The target was the ribbon-helix-helix protein CopG domain-containing protein from the TACK group.

Target sequence: MNAENPKEEEQSDKYVEAKVKIDRELYEALIGIMRSRSLNRIVNEALREYISRMGIPRKESRRYAGGRIIMEYIKEKAKLEGEPLKIDDIAEELESEYGIPKMKTLEIIEKMLKEGLLYQPKPGKVMPT

Starting nanobody (VHH), numbered sequentially along the chain: QVQLVESGGGLVQAGGSLRLSCAASGSISSILVMGWYRQAPGKQRELVAAIKANGMIYYADSVKGRFTISRDNAKNTVYLQMNSLKPGDTAVYYCNLLLRRSGGAEQYWGQGTQVTVSS

Structure prediction before any mutation:
């Protein structure tokens, strides 16, 4: 990605400006479906969805993004497998894919268990409620 | 306070059937998950079947196609129909209820009911 220095608007903290190259076929398809929505609007909607599913850590949102990443990971795996997931495997893969320290994953899972977002069908394994 | 009372266990020949019931009473609010666990001697308690508030159902691989979980929301009762029973199904079966409370989720267990499958 060939990003340049952010360009600020009147509300400087709301937006940044970046340069990207878009695949021609994707761009032509995008124009066909944009209708009255601007490119900025569509891109921000797509990035919000991507970050919601995959997460890209930033300093101010790292802990929150980590929780979302963990929940999305668990939901996707449970949907595909229909089986309880090993906490150790979750921690290993999230460290490998996202660089999340294993202790952080365990802390977030414990909070999710307390809040009722997860439950333990068997010691050391979790499923989403 | 929540009480869970299981019933329907017993001795049955391999290939036979049993139906377990679990009646929940007390301060029943937002139910997140209702389920059946089992524990054989010397083994860990394991989830056999669960039904979520949204109606999604889980079965352990070892019981898929043989066991059916269902619930009666008006009675706060969950059932486990167990068909084609095998000696490996011998265990104490426990009802479990996961509730959403203001201070977080709370889990409740029944006292268990014995299921013995003779070969």
């Amino acid at each position: 990605m060939n990003a340049e220095n952010p360009k600020e608007e009147e509300q400087s903290d709301k937006y940044v400006e970046a340069k990207v190259k878009i695949d021609r076929e994707l761009y032509e398809a995008l124009i066909g479906i944009m209708r009255s929505r601007s490119l900025n609007r569509i891109v921000n909607e797509a990035l919000r969805e991507y970050i919601s599913r995959m997460g890209i850590p930033r300093k101010e949102s790292r802990r929150y993004a980590g929780g979302r990443i963990i929940m999305e990971y668990i939901k996707e795996k449970a949907k595909l497998e229909g089986e309880p997931l090993k906490i150790d495997d979750i921690a290993e893969e999230l460290e490998s894919e996202y660089g999340i320290p294993k202790m952080k994953t365990l802390e977030i899972i414990e909070k999710m268990l307390k809040e009722g977002l997860l439950y333990q069908p068997k010691p050391g394994k979790v499923m989403p409620t | 306070q929540v009480q869970l009372v299981e019933s329907g266990g017993g001795l049955v020949q391999a290939g036979g059937s049993l139906r377990l019931s679990c009646a929940a009473s007390g301060s029943i609010s937002s139910i997140l998950v209702m389920g059946w666990y089992r524990q054989a001697p010397g083994k860990q308690r394991e989830l056999v079947a669960a039904i979520k508030a949204n109606g999604m159902i889980y079965y352990a691989d070892s019981v898929k196609g043989r066991f059916t979980i269902s619930r009666d929301n008006a009675k706060n009762t969950v059932y486990l129909q167990m068909n084609s029973l095998k000696p490996g199904d011998t265990a104490v079966y426990y009802c479990n209820l996961l509730l959403r409370r203001s201070g977080g989720a709370e889990q409740y267990w029944g006292q268990g009911t014995q299921v013995t499958v003779s070969s």

All structures and binding outcomes here were computed, and no affinity measurement backs them.

## Trial 1

Computed for V33S, K52Y, L98W and G103Q together: weaker binding than the starting design, which remained the template. The variant could not be placed reliably on the target. In the template, Val33 in CDR1 rested against target Tyr119 and Thr129, while Lys52 in CDR2 touched Thr129 and hydrogen-bonded to the backbone of target Pro128. In CDR3, Leu98 grazed Tyr119 and Thr129, and Gly103 had no steady partner. Larger aromatics may have crowded this patch, or serine may have covered it poorly.

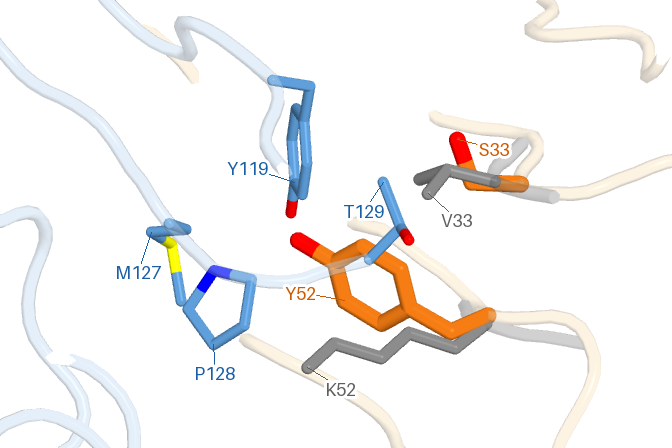
K52Y and V33S overlaid on the template's pose near Tyr119, Met127, Pro128 and Thr129, with old side chains in gray, new ones in orange and target residues in blue. Dashes in these pictures mark polar contacts in a single prediction; the description keeps to bonds found in a majority of the models.

## Trial 2

K52H seemed to enhance predicted affinity greatly, and the variant became the template. His52 gave up the lysine's hydrogen bond to the backbone of target Pro128 but kept contact with Thr129. It also lay against target Tyr119 and hydrogen-bonded to it. A compact ring with polar nitrogens can offer a tyrosine both a flat surface and a bonding partner, which probably suited this spot better than a long, flexible lysine.

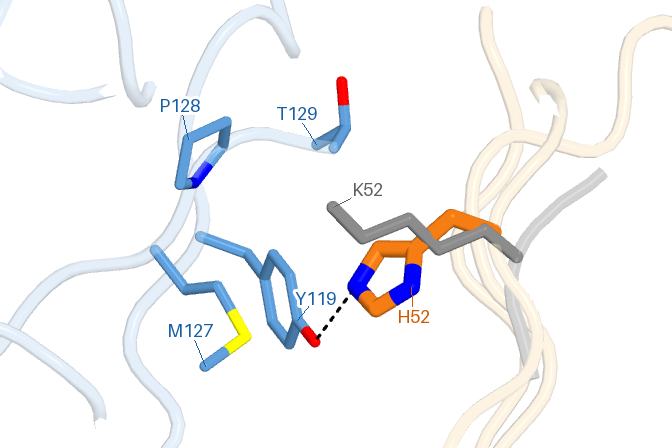
K52H beside target Tyr119, Met127, Pro128 and Thr129.

## Trial 3

Change: M34R. Predicted effect on the binder's hold on the target: about neutral, so the template was kept. Neither methionine nor arginine at this CDR1 position made steady contact with the target, which may be why the added charge mattered little.

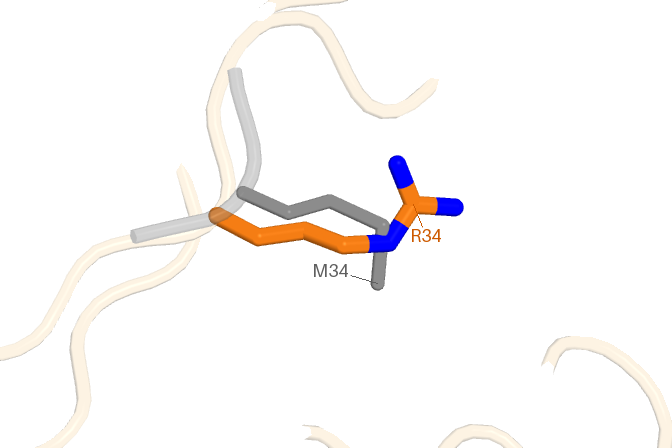
M34R, with no target residue near enough to be drawn.

## Trial 4

Computed for I28L with G104M: tighter binding, and both changes entered the template. In CDR3, Gly104 had only brushed target Lys114, whereas Met104 settled against it. Lysine has a long hydrocarbon stem that a flexible, nonpolar methionine can cover. Position 28 in CDR1 had no steady target contact before or after. Met104 was therefore the likelier contributor, though neither change was tested alone.

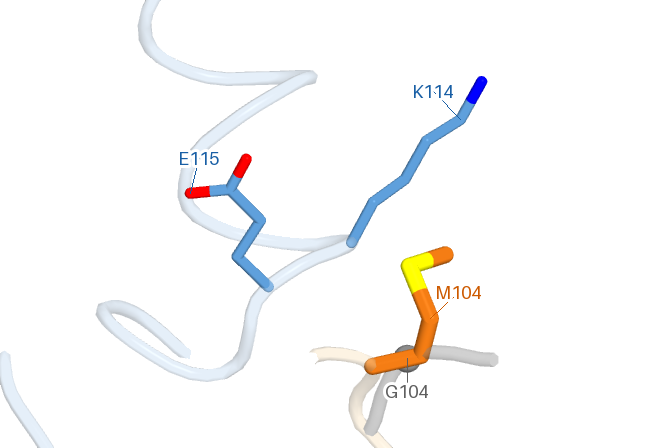
G104M beside target Lys114 and Glu115.

## Trial 5

H52L, Y58K, L98Y and M104R together seemed to diminish predicted affinity sharply and were dropped. No dependable binding pose emerged. In the template, His52 bonded to target Tyr119, Leu98 leaned on the same tyrosine, Met104 lay along target Lys114, and Tyr58 in CDR2 covered target Pro84 and Met127. Leucine could not supply the histidine's hydrogen bond, and the new lysine and arginine would have brought positive charge to a nonpolar patch and to Lys114, respectively. Any of these could have contributed.

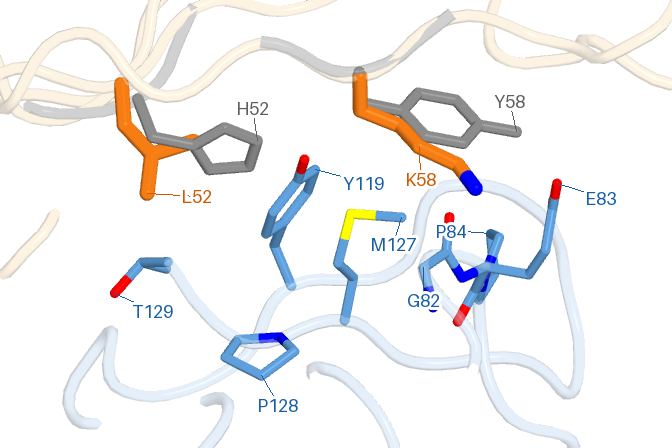
Y58K and H52L overlaid on the template's pose near target Pro84, Tyr119, Met127 and Thr129.

## Trial 6

Changes: L32Q, V33Y, R100H and A105T. Predicted effect on the binder's hold: much looser, and the template stayed. The variant's position on the target was uncertain. In the template, Leu32 touched target Gly116 and Thr129, next to Val33 on Tyr119 and Thr129. In CDR3, Arg100 hydrogen-bonded to the backbone of target Glu115, and Ala105 paired backbone to backbone with target Lys114. Tyrosine may have been too large for the valine's place, or histidine too short to stand in for arginine.

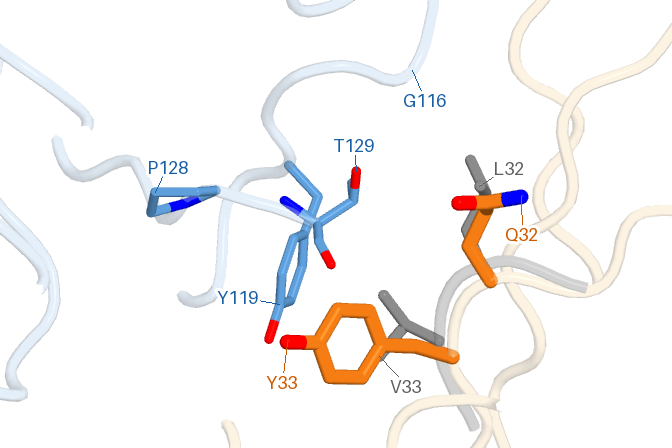
V33Y and L32Q overlaid on the template's pose near target Gly116, Tyr119, Pro128 and Thr129.

## Trial 7

Computed for A53G: essentially unaltered binding, and the change was not retained. This CDR2 position had no lasting contact with the target as either alanine or glycine, so removing the methyl group apparently cost the interface little.

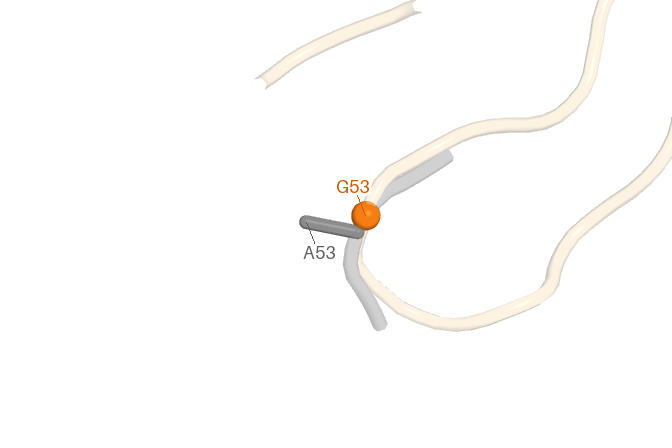
A53G, with no target residue within drawing range.

## Trial 8

H52K seemed to diminish predicted affinity greatly, so the template kept its histidine. The restored lysine again touched target Thr129 and bonded to the backbone of Pro128, but both the hydrogen bond and the packing with target Tyr119 disappeared. This mirrored trial 2 and supported the inference that engaging Tyr119 from this position was worth more than reaching Pro128.

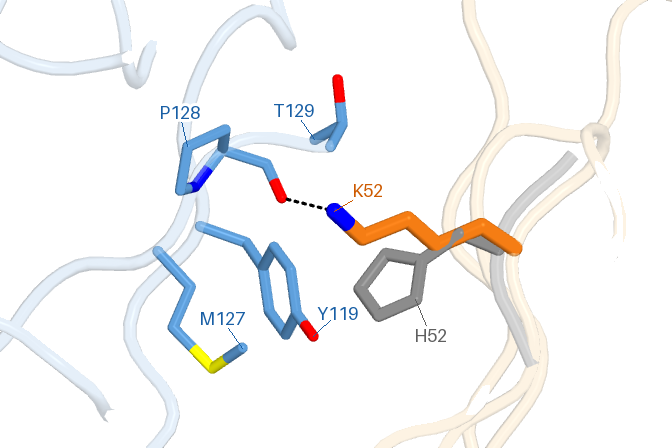
H52K beside target Tyr119, Met127, Pro128 and Thr129.

## Trial 9

Changes: L32K, M34R, G55D and M56Q. Predicted effect on the binder's hold: tighter, and all four were carried into the template. Lys32 kept the leucine's contact with target Thr129 but left Gly116. Meanwhile binder Arg100 came to rest against Gly116, and binder Leu98 gained contact with Thr129. Position 34, like positions 55 and 56 in CDR2, had no steady target contact in either design.

Lys32 may have made room for CDR3 to sit closer. M34R alone had made little difference in trial 3, but the gain could not be assigned to any one change.

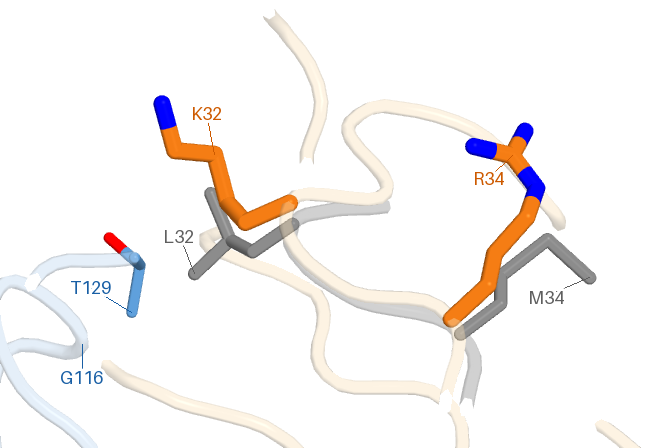
L32K and M34R, shown with target Gly116 and Thr129.

## Trial 10

Computed for K32R, V33D, Y58R and R100K: much weaker binding, and none was adopted. The prediction gave no trustworthy pose. In the template, Lys32 touched target Thr129, and Arg100 lay against target Gly116 and Leu117 while bonding to the Glu115 backbone. Val33 and Tyr58 covered largely nonpolar surfaces at target Tyr119 and at Pro84 and Met127, respectively. Burying aspartate and arginine there would probably have been costly, and Lys100 kept the charge of arginine without its broad hydrogen-bonding tip.

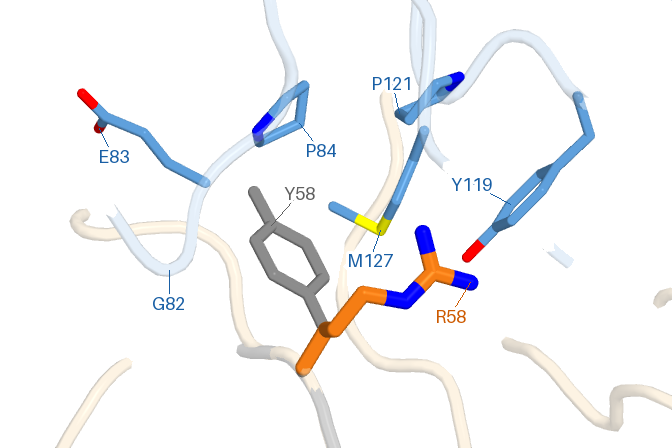
Y58R overlaid on the template's pose near target Glu83, Pro84, Tyr119, Pro121 and Met127.

## Trial 11

K32V, V33Y, G103Q and A105D together seemed to diminish predicted affinity severely, leaving the template as it was. How the variant sat on the target was unresolved. In the template, Lys32 and Val33 both met target Thr129, Gly103 skimmed target Glu115, and Ala105 bonded to the backbone of target Lys114. Aspartate could in principle keep that backbone bond, but it would have added negative charge near Glu115. Crowding by Tyr33, also present in trial 6, was another possibility.

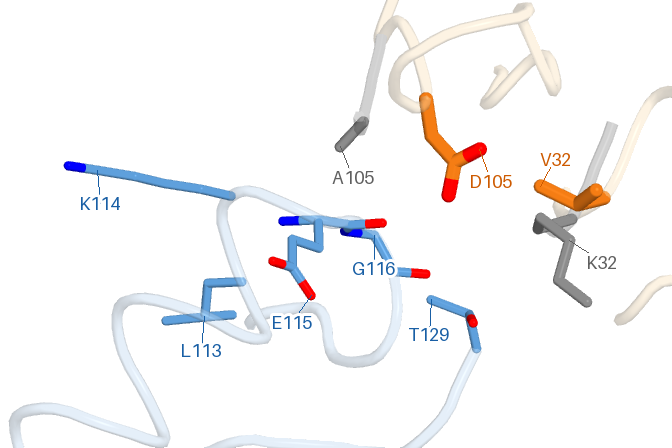
A105D and K32V overlaid on the template's pose near target Lys114, Glu115, Gly116 and Thr129.

## Trial 12

Changes: V33A and Y58K. Predicted effect on the binder's hold: far looser, and both were discarded. No reliable complex was obtained. Alanine offered less surface than Val33 had laid against target Tyr119 and Thr129, and lysine replaced the ring that had covered target Pro84 and Met127. The result suggested that at least one of these packing contacts was important, without showing which.

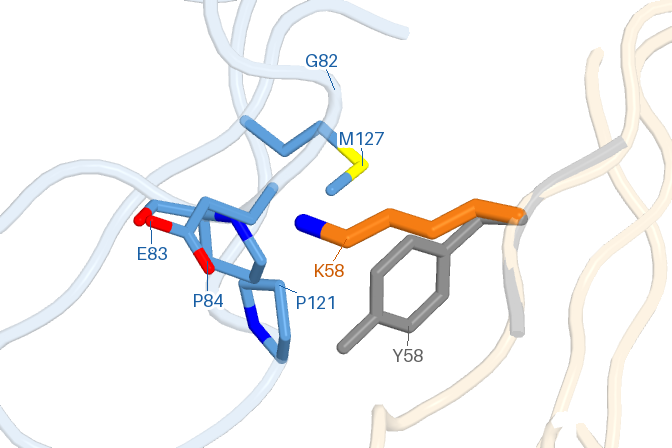
Y58K overlaid on the template's pose near target Glu83, Pro84, Pro121 and Met127.

## Trial 13

Computed for H52L, A53S, D55G and Q56M: weaker binding, so the template was unchanged. Leu52 touched target Met127 in place of the histidine's contacts with Tyr119 and Thr129. Ser53 gained a hydrogen bond to the Thr129 backbone, and Met56 spread over target Ala78, Gly82, Met127 and Pro128. Position 55 still had no steady partner.

Elsewhere, binder Asn54 bonded to the backbones of Pro128 and Thr129. Framework Tyr37 traded its contact with target Pro121 for a hydrogen bond to Tyr119, framework Gln44 left target Pro123, and Val33 left Thr129. The binder seemed to have shifted, and its new contacts apparently did not make up for those it lost.

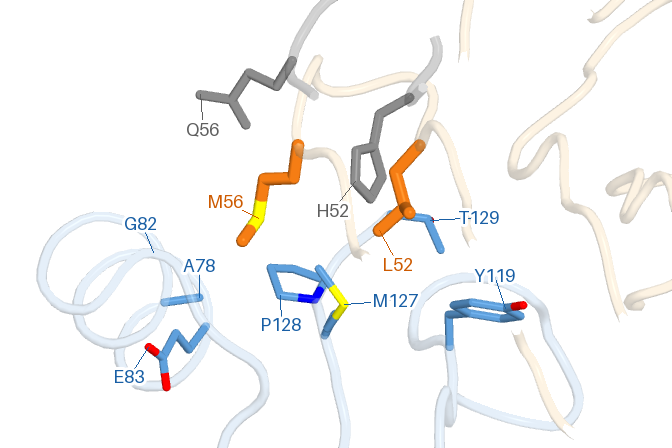
H52L and Q56M among target Ala78, Gly82, Tyr119, Met127, Pro128 and Thr129.

## Trial 14

K32I, V33G, M104G and A105S together seemed to diminish predicted affinity greatly and were not kept. The variant had no well-defined pose. The glycines removed the side chains that had lain against target Tyr119 and Thr129 (Val33) and target Lys114 (Met104), and may also have loosened their loops. Any effect on the contact of position 32 with Thr129, or on the backbone bond of position 105 with Lys114, could not be separated out.

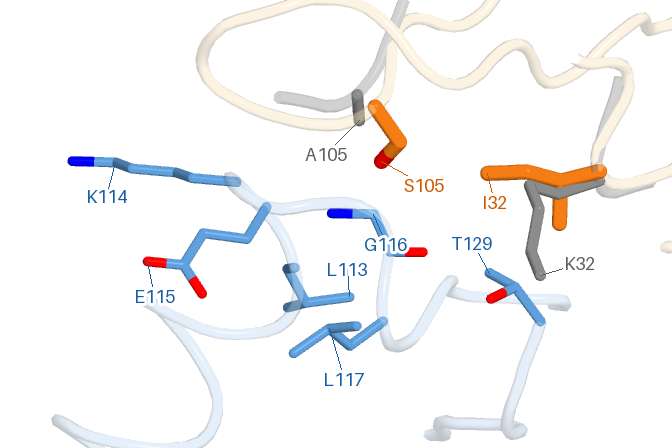
A105S and K32I overlaid on the template's pose near target Lys114, Glu115, Gly116 and Thr129.

## Trial 15

Change: R100D. Predicted effect on the binder's hold: much looser, and Arg100 stayed in the template. This change alone was enough to leave the pose uncertain. Arginine had donated a hydrogen bond to the backbone of target Glu115 and lain along Gly116 and Leu117. Aspartate is short, normally cannot donate such a bond from its side chain, and would probably have been repelled by the glutamate.

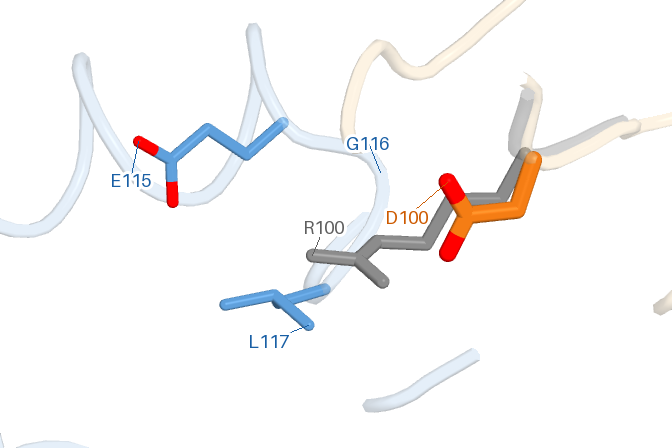
R100D overlaid on the template's pose near target Glu115, Gly116 and Leu117.

## Trial 16

Computed for K32L with H52K: weaker binding, and neither reversion was kept. Lys52 once more exchanged the histidine's contacts with target Tyr119 for a bond to the Pro128 backbone, a change that had been unfavorable alone in trial 8. Leu32 touched target Gly116 as well as Thr129, while binder Arg100 lost Gly116 and binder Leu98 lost Thr129. This undid the rearrangement seen in trial 9, consistent with Leu32 and Arg100 competing for space at Gly116.

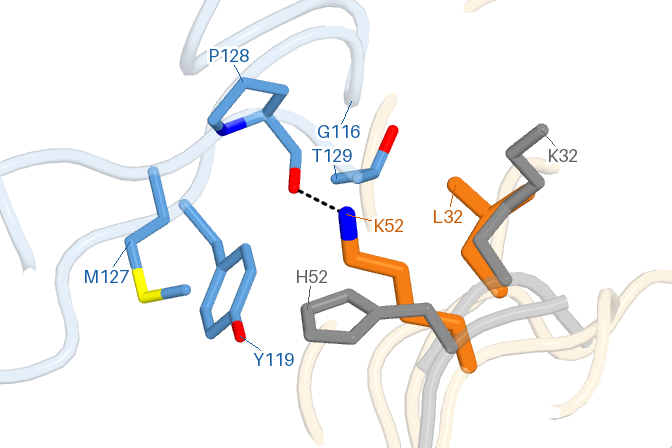
H52K and K32L beside target Gly116, Tyr119, Pro128 and Thr129.

## Trial 17

R100Y seemed to diminish predicted affinity sharply, and the template was retained. Tyr100 lay against target Glu115 but lost the arginine's hydrogen bond to that residue's backbone, along with the contacts to Gly116 and Leu117. Taken with R100D, this suggested that bulk alone was not enough, and that the site favored arginine's combination of reach, hydrogen-bond donors and positive charge.

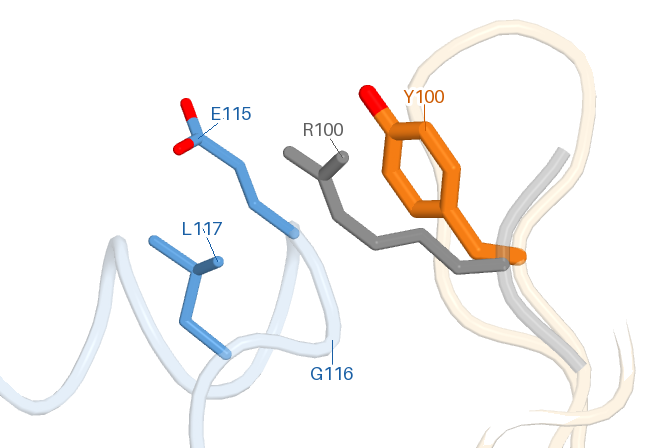
R100Y beside target Glu115, Gly116 and Leu117.

## Trial 18

Changes: A50F and Y58F. Predicted effect on the binder's hold: far looser, and both were dropped. The variant could not be positioned with any certainty. Ala50 in CDR2 had only just reached target Tyr119, and a phenyl ring may not have fitted in that space. Phe58 kept the kind of ring that had covered target Pro84 and Met127, losing only the hydroxyl. Crowding at position 50 seemed the likelier cause, but a role for the hydroxyl was not excluded.

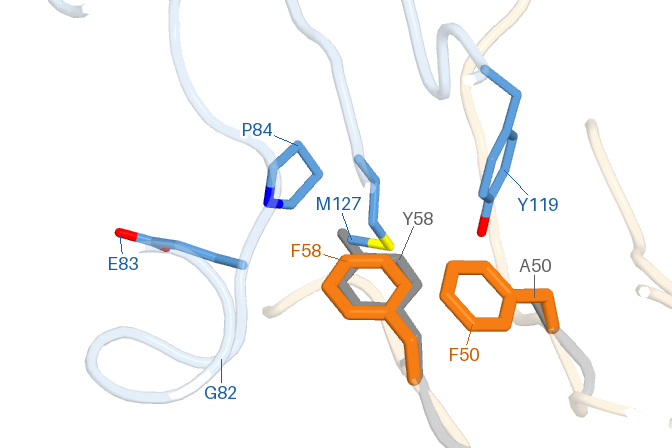
Y58F and A50F overlaid on the template's pose near target Glu83, Pro84, Tyr119 and Met127.

## The final design and what the target favored

The best design was the template from trial 9, carrying I28L, L32K, M34R, K52H, G55D, M56Q and G104M. It was predicted to bind far more tightly than the starting nanobody, and its interface was modelled with confidence.

Final sequence: QVQLVESGGGLVQAGGSLRLSCAASGSLSSIKVRGWYRQAPGKQRELVAAIHANDQIYYADSVKGRFTISRDNAKNTVYLQMNSLKPGDTAVYYCNLLLRRSGMAEQYWGQGTQVTVSS

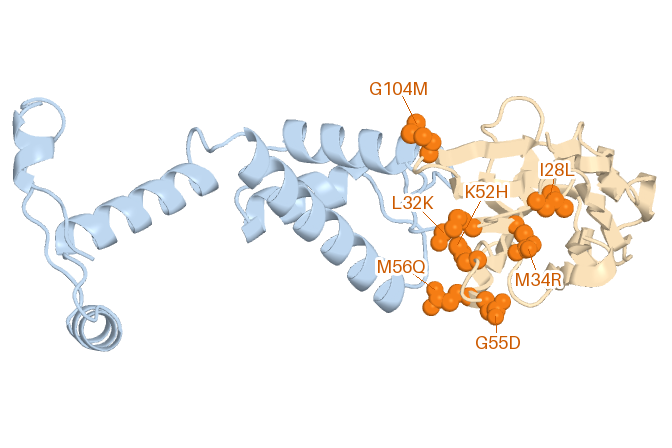
The whole final complex, with the target in pale blue, the binder in pale orange and side chains that differ from the start as orange spheres.

The predictions favored a binder that closely surrounded target Tyr119 and Thr129. The clearest preference was for histidine at binder position 52, which touched both and hydrogen-bonded to the tyrosine. Val33 and Leu98 added modest nonpolar side chains there, and Lys32 met Thr129 while leaving Gly116 open.

Along target Lys114 to Leu117, the predictions favored arginine at binder position 100, bonded to the Glu115 backbone. Methionine at 104 probably helped by covering Lys114, next to the backbone bond from Ala105.

Binder Tyr58 covered target Pro84 and Met127, and the framework completed the interface. Tyr37 and Leu47 lay on target Pro121, with Leu47 also touching Tyr119 and bonding to the Pro121 backbone. Gln44 met target Pro123, and Glu46 formed a salt bridge with target Lys122. Binder Asp61 remained near the like-charged target Glu83, a possible repulsion that no trial addressed.

The predictions argued most directly against lysine at 52 and against aspartate or tyrosine at 100. Every variant that altered Val33, Tyr58 or Ala105, or put a large aromatic at 50 or 98, was also predicted to bind more weakly, though always with other changes present. Single changes at positions 34 and 53, which made no steady contact, had little predicted effect.